A binder at this site on a nucleotidyltransferase family protein from Rhodospirillales has to cover a largely helical surface of alanine, proline and leucine while accommodating the charges scattered across it. The binder here is a 116-residue nanobody, and residues are numbered sequentially along each chain, without an antibody numbering scheme. All structures and binding effects below are predicted by computation, and none is an experimental result.

Target sequence: MSASEAGSWAALVLAGSRGGADPVAACRGVENKCLVTVGGVPMLARVVDALMASPRIGRVLVVLDQPAVMERIAELAPLVAEGRVRAIAAEPSPSLSVLAGLDALGSLPVLVTTADHALLSPAILEAFLAPAARSGADIAAGMTPSAAILSAFPESRRTFWRFRDERYSGANLFAVMTARGRNAVRFWRRVEQDRKRPWRIARQFGWRPLLAYLSGRLTLDQAMERISRVMDARAVAVSLPIAEAAIDVDKPEDLDLVERIVASGGRA

Starting nanobody: EVQLVESGGGQVETGGSLRLSCQASGSTFEQLRMAWFRQRPGKEREFVATISAISPTTTYGSSVKGRFTISRDNAKSTVYLQMNSLKPEDTAVYYCYALGYPGRSWGQGTQVTVSS

In silico complex, binder last:
């Protein structure tokens, strides 16, 4: 990677709680899930450490309900002191938090991820960012095929998006690469506003793609092409055949799994 | 995982100097950000100093700025903390910290005691 491309990306980490009690935080007696430790290191610090280990990422902006909580994470103090990591207050919804974060960063490209991506690694980041950068797209989303997940974790009960040739789980990795890519965040905002009226969301895509999906005829590429037209931004999916890329920590059982993986030095 | 071993702690009079060393073992030391923290009796662990990996820059906590100097020797996989003009409030256990992936680890700590 040339010196002119090093650090050209910023990362935006969503750590807001959306106002409810978080069962992972509650089971560990802390006020915010990002303070929960994995292998003795707060989860937010693990995510930030992985991000800063990528030569592409020069700075990190964390979105928290209470930005002062980040000051309690001693592991982040060196990066905060250097000005590489900072925090802003969360907005009432995740899409608004992303828009606020993009405005606060003031530049593109931006990687968007979550604070509970506890197994994030430089290898996962490179597997996502390199194809995303080469795609020429406005926005990219990381998707992990079910084959990779079930090979590593055969007892997984996660829900997959079912496409003609493969099933996928989201990896909570998104790249906003151009100004037009912000249209995807605005579309996400509309989806959030209509969450109680799913037919309005389905109507935006049209009934033909919906019927193709329900009948098992829609490919991921076709879905991304339709999503791109609806969002008015070219969107691509990046396949991440790395099981750990699809793991986040939503429930205490997820925390147990992640602790076992970390204790074994990654994968057994 | 990077293993960190601190040394150079001890007792010194007010106004004196000490040099702490932290030997890292494992690969990729030159790609790691390194830091020193300290924990005073009955207090939480606090940030002292940090040094970046590439094109090293240094940053210091306000209570030690101008008195402490962090440096690194990548050939020896070692980070140093030169502590000058020591005060009794500098009495603490000093910890080396490797910040970054995969070198997220703490050292065991070395005691520094500054007598009046």
């Amino acid at each position: 990677m040339s010196a002119s491309e090093a650090g050209s990306w910023a990362a935006l980490v969503l750590a807001g709680s959306r106002g409810g009690a978080d069962p992972v935080a509650a089971c560990r007696g802390v006020e915010n899930k990002c303070l929960v430790t994995v292998g003795g290191v707060p989860m937010l610090a693990r995510v930030v450490d992985a991000l800063m280990a990528s030569p592409r990422i020069g700075r990190v902006l964390v979105v928290l309900d209470q930005p002062a909580v980040m000051e309690r994470i001693a592991e982040l103090a060196p990066l905060v002191a250097e000005g590489r990591v900072r925090a802003i207050a969360a907005e009432p919804s995740p899409s608004l938090s992303v828009l606020a974060g993009l405005d606060a960063l003031g530049s593109l490209p931006v990687l968007v991820t979550t604070a509970d991506h506890a197994l994030l690694s430089p290898a996962i980041l490179e597997a996502f960012l390199a194809p995303a950068a080469r795609s020429g797209a406005d926005i990219a989303a990381g998707m992990t095929p079910s084959a990779a997940i079930l090979s590593a974790f055969p007892e997984s009960r996660r829900t997959f998006w079912r496409f003609r040739d493969e099933r996928y789980s989201g990896a909570n990795l998104f790249a906003v690469m151009t100004a037009r890519g912000r249209n995807a965040v605005r579309f996400w905002r509309r989806v959030e506003q209509d969450r109680k009226r799913p037919w309005r969301i389905a109507r935006q895509f049209g009934w033909r793609p919906l019927l193709a999906y329900l009948s098992g005829r829609l490919t991921l590429d076709q879905a991304m092409e339709r999503i791109s037209r609806v969002m008015d931004a070219r969107a691509v999916a990046v396949s991440l055949p790395i099981a750990e890329a699809a793991i986040d920590v939503d429930k205490p059982e997820d925390l147990d799994l992640v602790e076992r993986i970390v204790a074994s030095g990654g994968r057994a | 995982e990077v293993q960190l071993v601190e040394s150079g702690g001890g007792q010194v009079e007010t106004g004196g100097s000490l040099r702490l060393s932290c030997q890292a073992s494992g690969s990729t030391f030159e790609q790691l950000r390194m830091a020193w923290f300290r924990q005073r009796p009955g207090k939480e662990r606090e940030f002292v100093a940090t040094i970046s990996a590439i094109s090293p820059t240094t940053t210091y906590g306000s209570s030690v700025k101008g008195r402490f100097t962090i440096s690194r020797d990548n050939a020896k996989s070692t980070v140093y903390l030169q502590m000058n003009s020591l005060k009794p409030e500098d009495t603490a256990v000093y910890y080396c910290y490797a910040l970054g992936y995969p070198g997220r680890s703490w050292g065991q700590g070395t005691q520094v005691t500054v007598s009046s």

In the starting model, the nanobody's framework and CDR2 lie over the target's A74 to E82 stretch, and R33 of CDR1 forms a salt bridge with target E82. CDR3 reaches a neighbouring patch that includes target D49, A50, A53 and P122. Each design is made from the incumbent, the best design so far, and compared with it.

## Design 1: position 104

R to N at position 104, in CDR3, scores far below the starting nanobody. The arginine lies against target R46 and D49, close to a like charge in R46. Asparagine removes that charge, but it is also shorter and offers little nonpolar surface, which may cost more than it saves. The mutant has no reliable pose, so its contacts are unknown. The starting nanobody remains the incumbent.

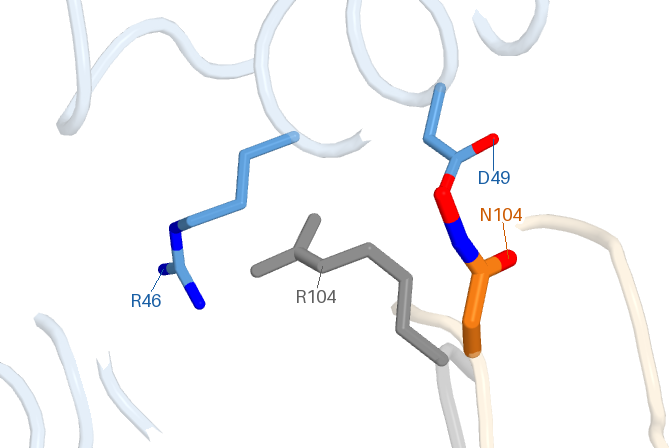
R to N at position 104 near target R46 and D49, with the old side chain in gray, the new one in orange and target residues in blue. Dashes in these pictures mark polar contacts in a single prediction; some don't hold up in repeat predictions, and the text doesn't count them.

## Design 2: positions 101 and 104

Y to R at position 101, together with R to E at position 104, makes essentially no predicted difference. The nanobody does, however, adopt a different pose. Where Y101 covers target A50, A53, S121 and P122, R101 finds no lasting partner, and E104 sits against target P145 and P241, away from the arginine's former neighbours. The result therefore says little about how either charge suits the original site. Neither mutation is kept.

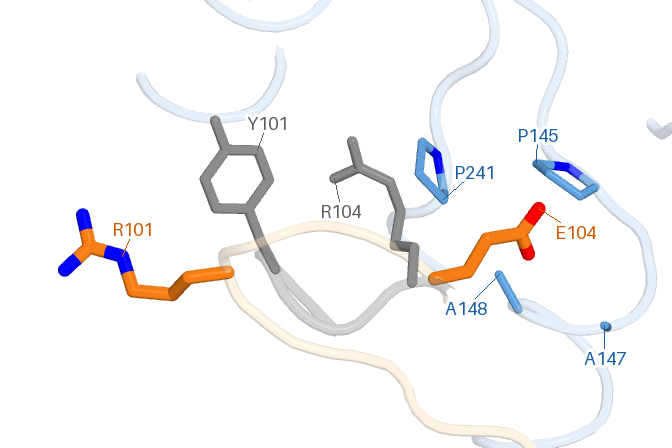
R to E at position 104 and Y to R at position 101, with the old binder overlaid on the new pose and target P145, A147, A148 and P241 drawn.

## Design 3: position 50

The predicted effect of T to S at position 50, in CDR2, is negative. The threonine rests on target P78 and E82, and the serine version cannot be placed with confidence. Serine keeps the hydroxyl but lacks the methyl group, so the loss may reflect poorer packing against the proline ring. T50 stays.

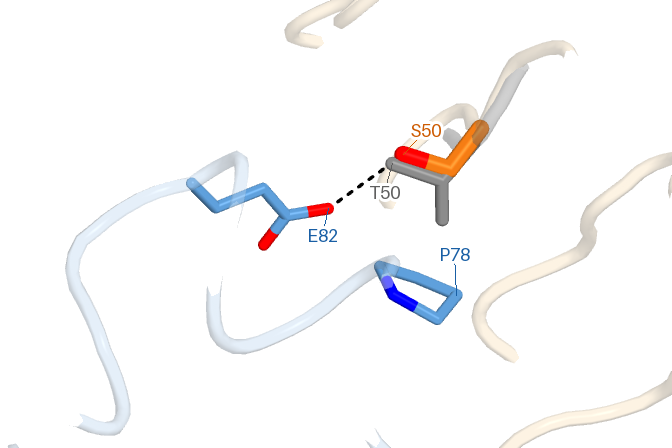
T to S at position 50, beside target P78 and E82.

## Design 4: position 104

R to F at position 104 is predicted to strengthen binding greatly. The phenylalanine keeps the contact with target D49 and exchanges R46 for V41, A45 and E75. The backbone of CDR3 also gains two hydrogen bonds, from nanobody P102 to target R267 and from nanobody G103 to target D49.

Removing the positive charge is unlikely to be the whole explanation, since asparagine does that too. More plausibly, the ring covers the nonpolar valine and alanine and helps the loop settle where its backbone can find partners. This design becomes the incumbent.

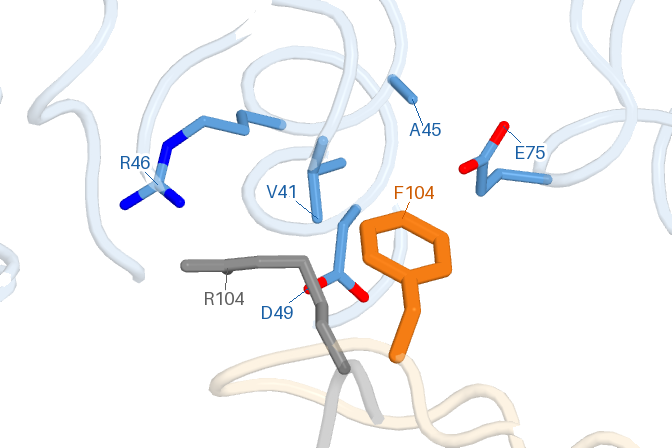
R to F at position 104, among target V41, A45, R46, D49 and E75.

## Design 5: position 50

With T to K at position 50, the design underperforms the incumbent in silico by a wide margin. Lysine could in principle pair with target E82, but no dependable pose emerges. Taken with the serine result, this suggests that the space over target P78 suits a compact, branched side chain better than a smaller one or a long, charged one. The mutation is dropped.

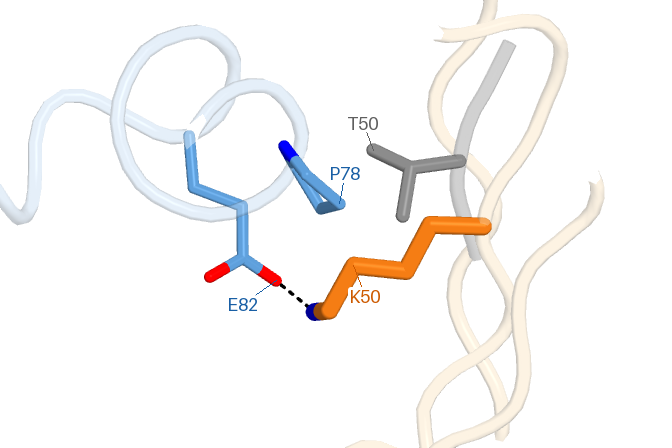
T to K at position 50, shown with target P78 and E82.

## Design 6: positions 97 and 100

Y to S at position 97 and G to A at position 100, both in CDR3, are together predicted to be very harmful. In the incumbent, Y97 lies on target E75 and P78 and hydrogen-bonds to the backbone of E75, while G100 only grazes target D49. The double mutant's placement is uncertain. Serine is probably too short to replace the tyrosine's contacts, but alanine could also restrict the loop, and the two effects cannot be separated. Both mutations are discarded.

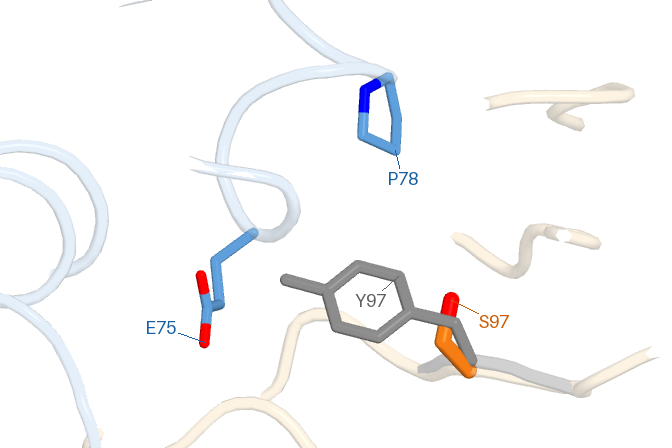
Y to S at position 97 near target E75 and P78, with the variant overlaid on the earlier design's pose.

## Design 7: positions 31 and 100

Combining Q to N at position 31, in CDR1, with G to R at position 100 scores above the incumbent. Neither residue at position 31 holds a contact with the target, and R100 only brushes target D49, as the glycine does. The hydrogen bond from nanobody P102 to target R267 is lost.

These contacts do not explain the gain. Arginine near an aspartate may be electrostatically favourable, but no salt bridge appears, and neither mutation is tested alone. Both pass into the new incumbent.

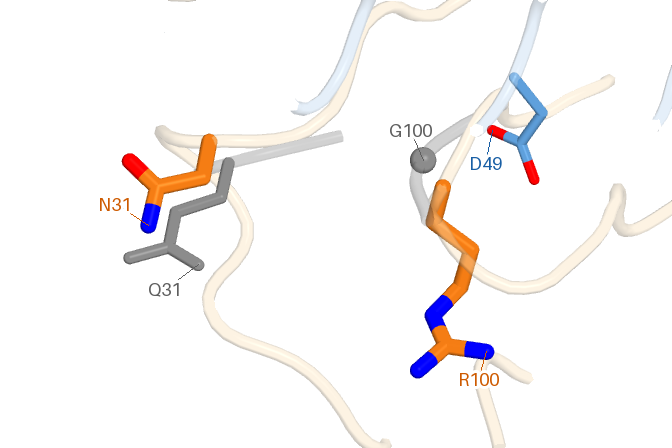
G to R at position 100 and Q to N at position 31, with target D49 drawn.

## Design 8: position 100

R to W at position 100 is predicted to weaken binding sharply. The arginine has only marginal contact with target D49, yet replacing it leaves the nanobody without a well-defined pose. Charge alone seems an unlikely cause, because glycine also supports a pose here. The bulky, rigid indole may instead disturb the shape of CDR3. R100 is retained.

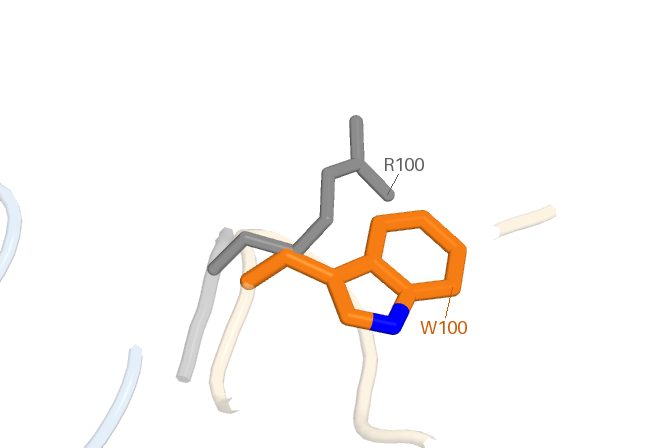
R to W at position 100, with no target residue close enough to be drawn.

## Design 9: position 99

L to M at position 99, in CDR3, outperforms the incumbent in silico. Both side chains lie against target L79, so the gain comes without a new partner. Methionine is similarly hydrophobic but unbranched and more flexible, and it may fit that leucine more closely. The incumbent now carries M99.

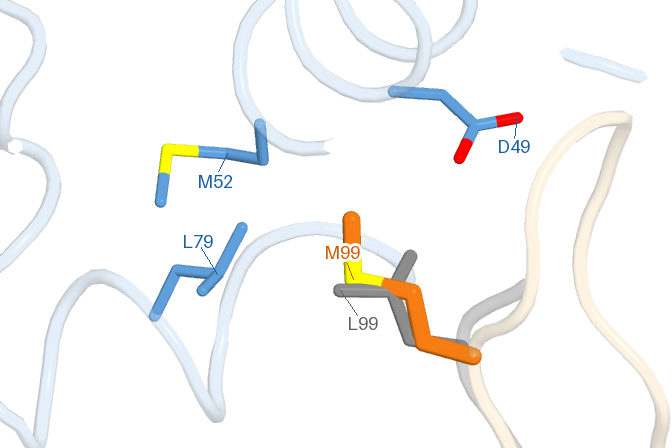
L to M at position 99, near target D49, M52 and L79.

## Design 10: position 33

R to I at position 33, in CDR1, is predicted to be harmful. The arginine runs along target L79 and forms a salt bridge with target E82, although it also sits near the positive charge of target R84. Isoleucine loses the salt bridge and only just reaches L79. The arginine's length and ion pair appear to be worth more than any repulsion from R84, and it stays.

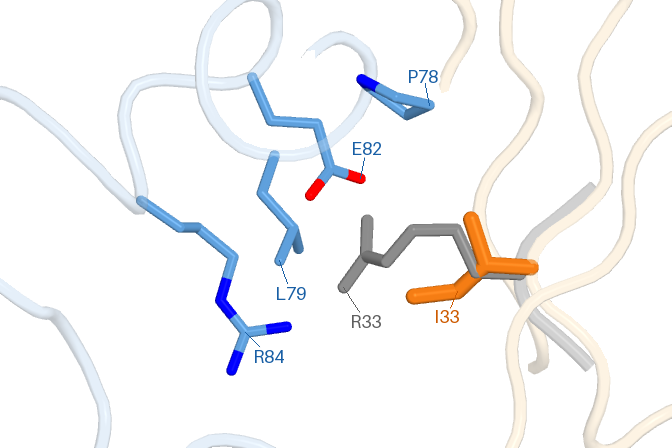
R to I at position 33, facing target P78, L79, E82 and R84.

## Design 11: position 103

For G to P at position 103, in CDR3, the predicted effect is strongly negative. The glycine backbone hydrogen-bonds to target D49, and the proline mutant yields no trustworthy pose. Proline has no amide hydrogen to donate, and it would stiffen the loop directly after nanobody P102. Either property could account for the loss. The incumbent keeps its glycine.

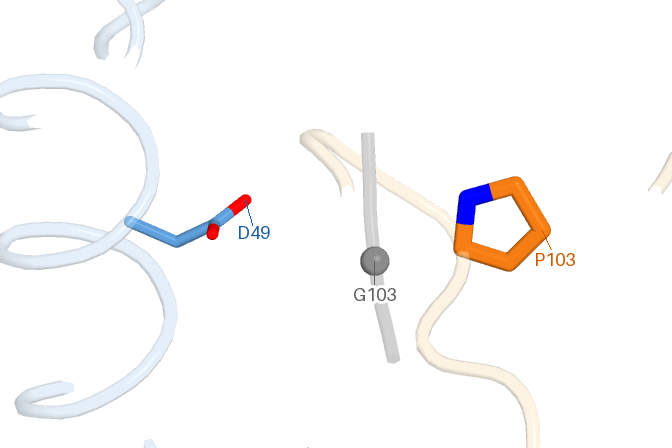
G to P at position 103, next to target D49.

## Design 12: position 101

Y to F at position 101 is predicted to be harmless, though no real improvement. Phenylalanine keeps the tyrosine's contacts with target D49, A50, A53, S121 and P122 and adds one with R267. This suggests that the ring does the work on this patch and the hydroxyl is dispensable. With nothing gained, Y101 remains.

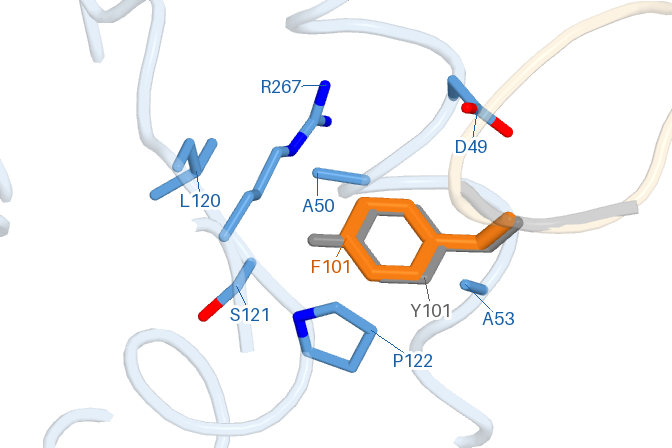
Y to F at position 101, with target D49, A50, A53, L120, S121, P122 and R267.

## Design 13: position 52

S to N at position 52, in CDR2, scores about level with the incumbent. Serine lightly touches target E82, and asparagine extends that faint contact to R84. The position appears to lie at the rim of the interface, where either small polar residue will do. The mutation is not carried forward.

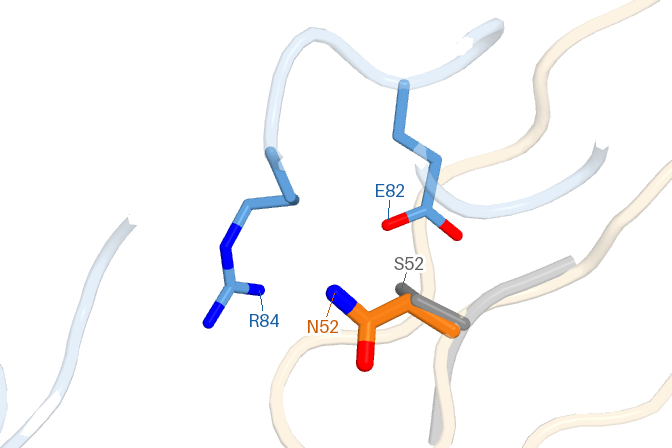
S to N at position 52, near target E82 and R84.

## Design 14: positions 101 and 104

Y to H at position 101, paired with F to H at position 104, scores far below the incumbent. The original rings cover two patches of the target, one around A50, A53 and P122 and the other around V41 and A45. The double mutant's pose is unresolved. Histidine is aromatic but smaller and more polar, so it may cover such surfaces poorly, although the loss cannot be assigned to either position alone. Neither mutation is adopted.

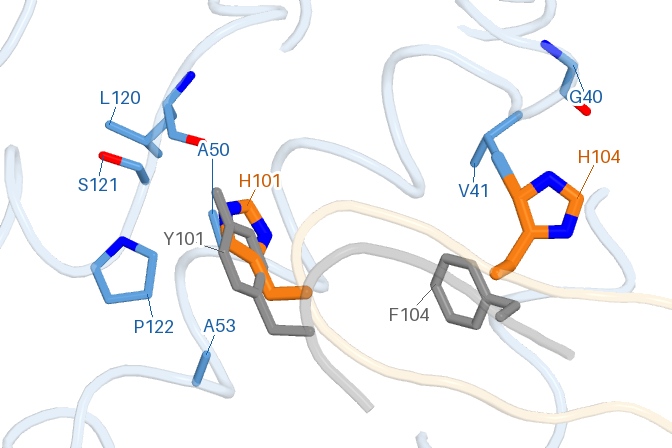
Y to H at position 101 and F to H at position 104, with target G40, V41, A50, A53, L120, S121 and P122.

## The resulting nanobody

The best design overall is design 9, which scores far above the start and has a confidently modelled interface. It carries Q to N at position 31, L to M at position 99, G to R at position 100 and R to F at position 104.

Final sequence: EVQLVESGGGQVETGGSLRLSCQASGSTFENLRMAWFRQRPGKEREFVATISAISPTTTYGSSVKGRFTISRDNAKSTVYLQMNSLKPEDTAVYYCYAMRYPGFSWGQGTQVTVSS

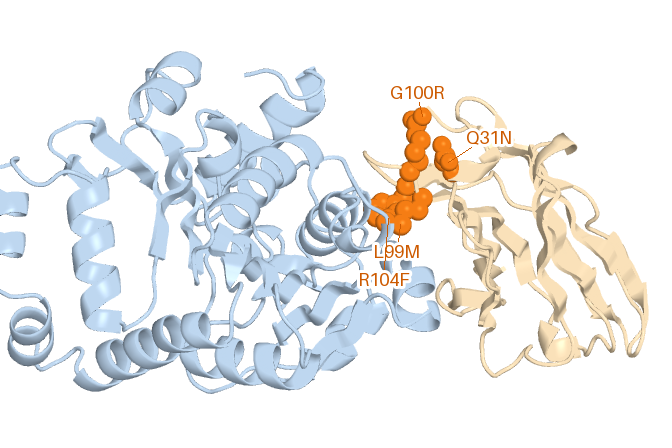
The whole final complex, with the target in pale blue, the binder in pale orange and the side chains that differ from the start as orange spheres.

## What this target wants

The predictions favor large, mostly nonpolar rings in CDR3: phenylalanine at position 104 over target V41 and A45, and tyrosine or phenylalanine at position 101 over target A50, A53 and P122. Between them, glycine at position 103 lets the backbone bond to target D49. Methionine is preferred to leucine at position 99, against target L79. N31 and R100 are favored as a pair, for reasons that remain unclear.

Along the target's A74 to E82 stretch, the models favor threonine at position 50 on P78 and arginine at position 33 for its salt bridge to E82. Nanobody Y97, A35, F37, F47, T59 and W106 complete this face, though none is varied alone. Position 52 accepts serine or asparagine.

The mutations predicted to weaken binding, and so to be avoided, are isoleucine at 33, serine or lysine at 50, tryptophan at 100, proline at 103 and asparagine at 104. The same holds for serine at 97 combined with alanine at 100, and for histidine at both 101 and 104.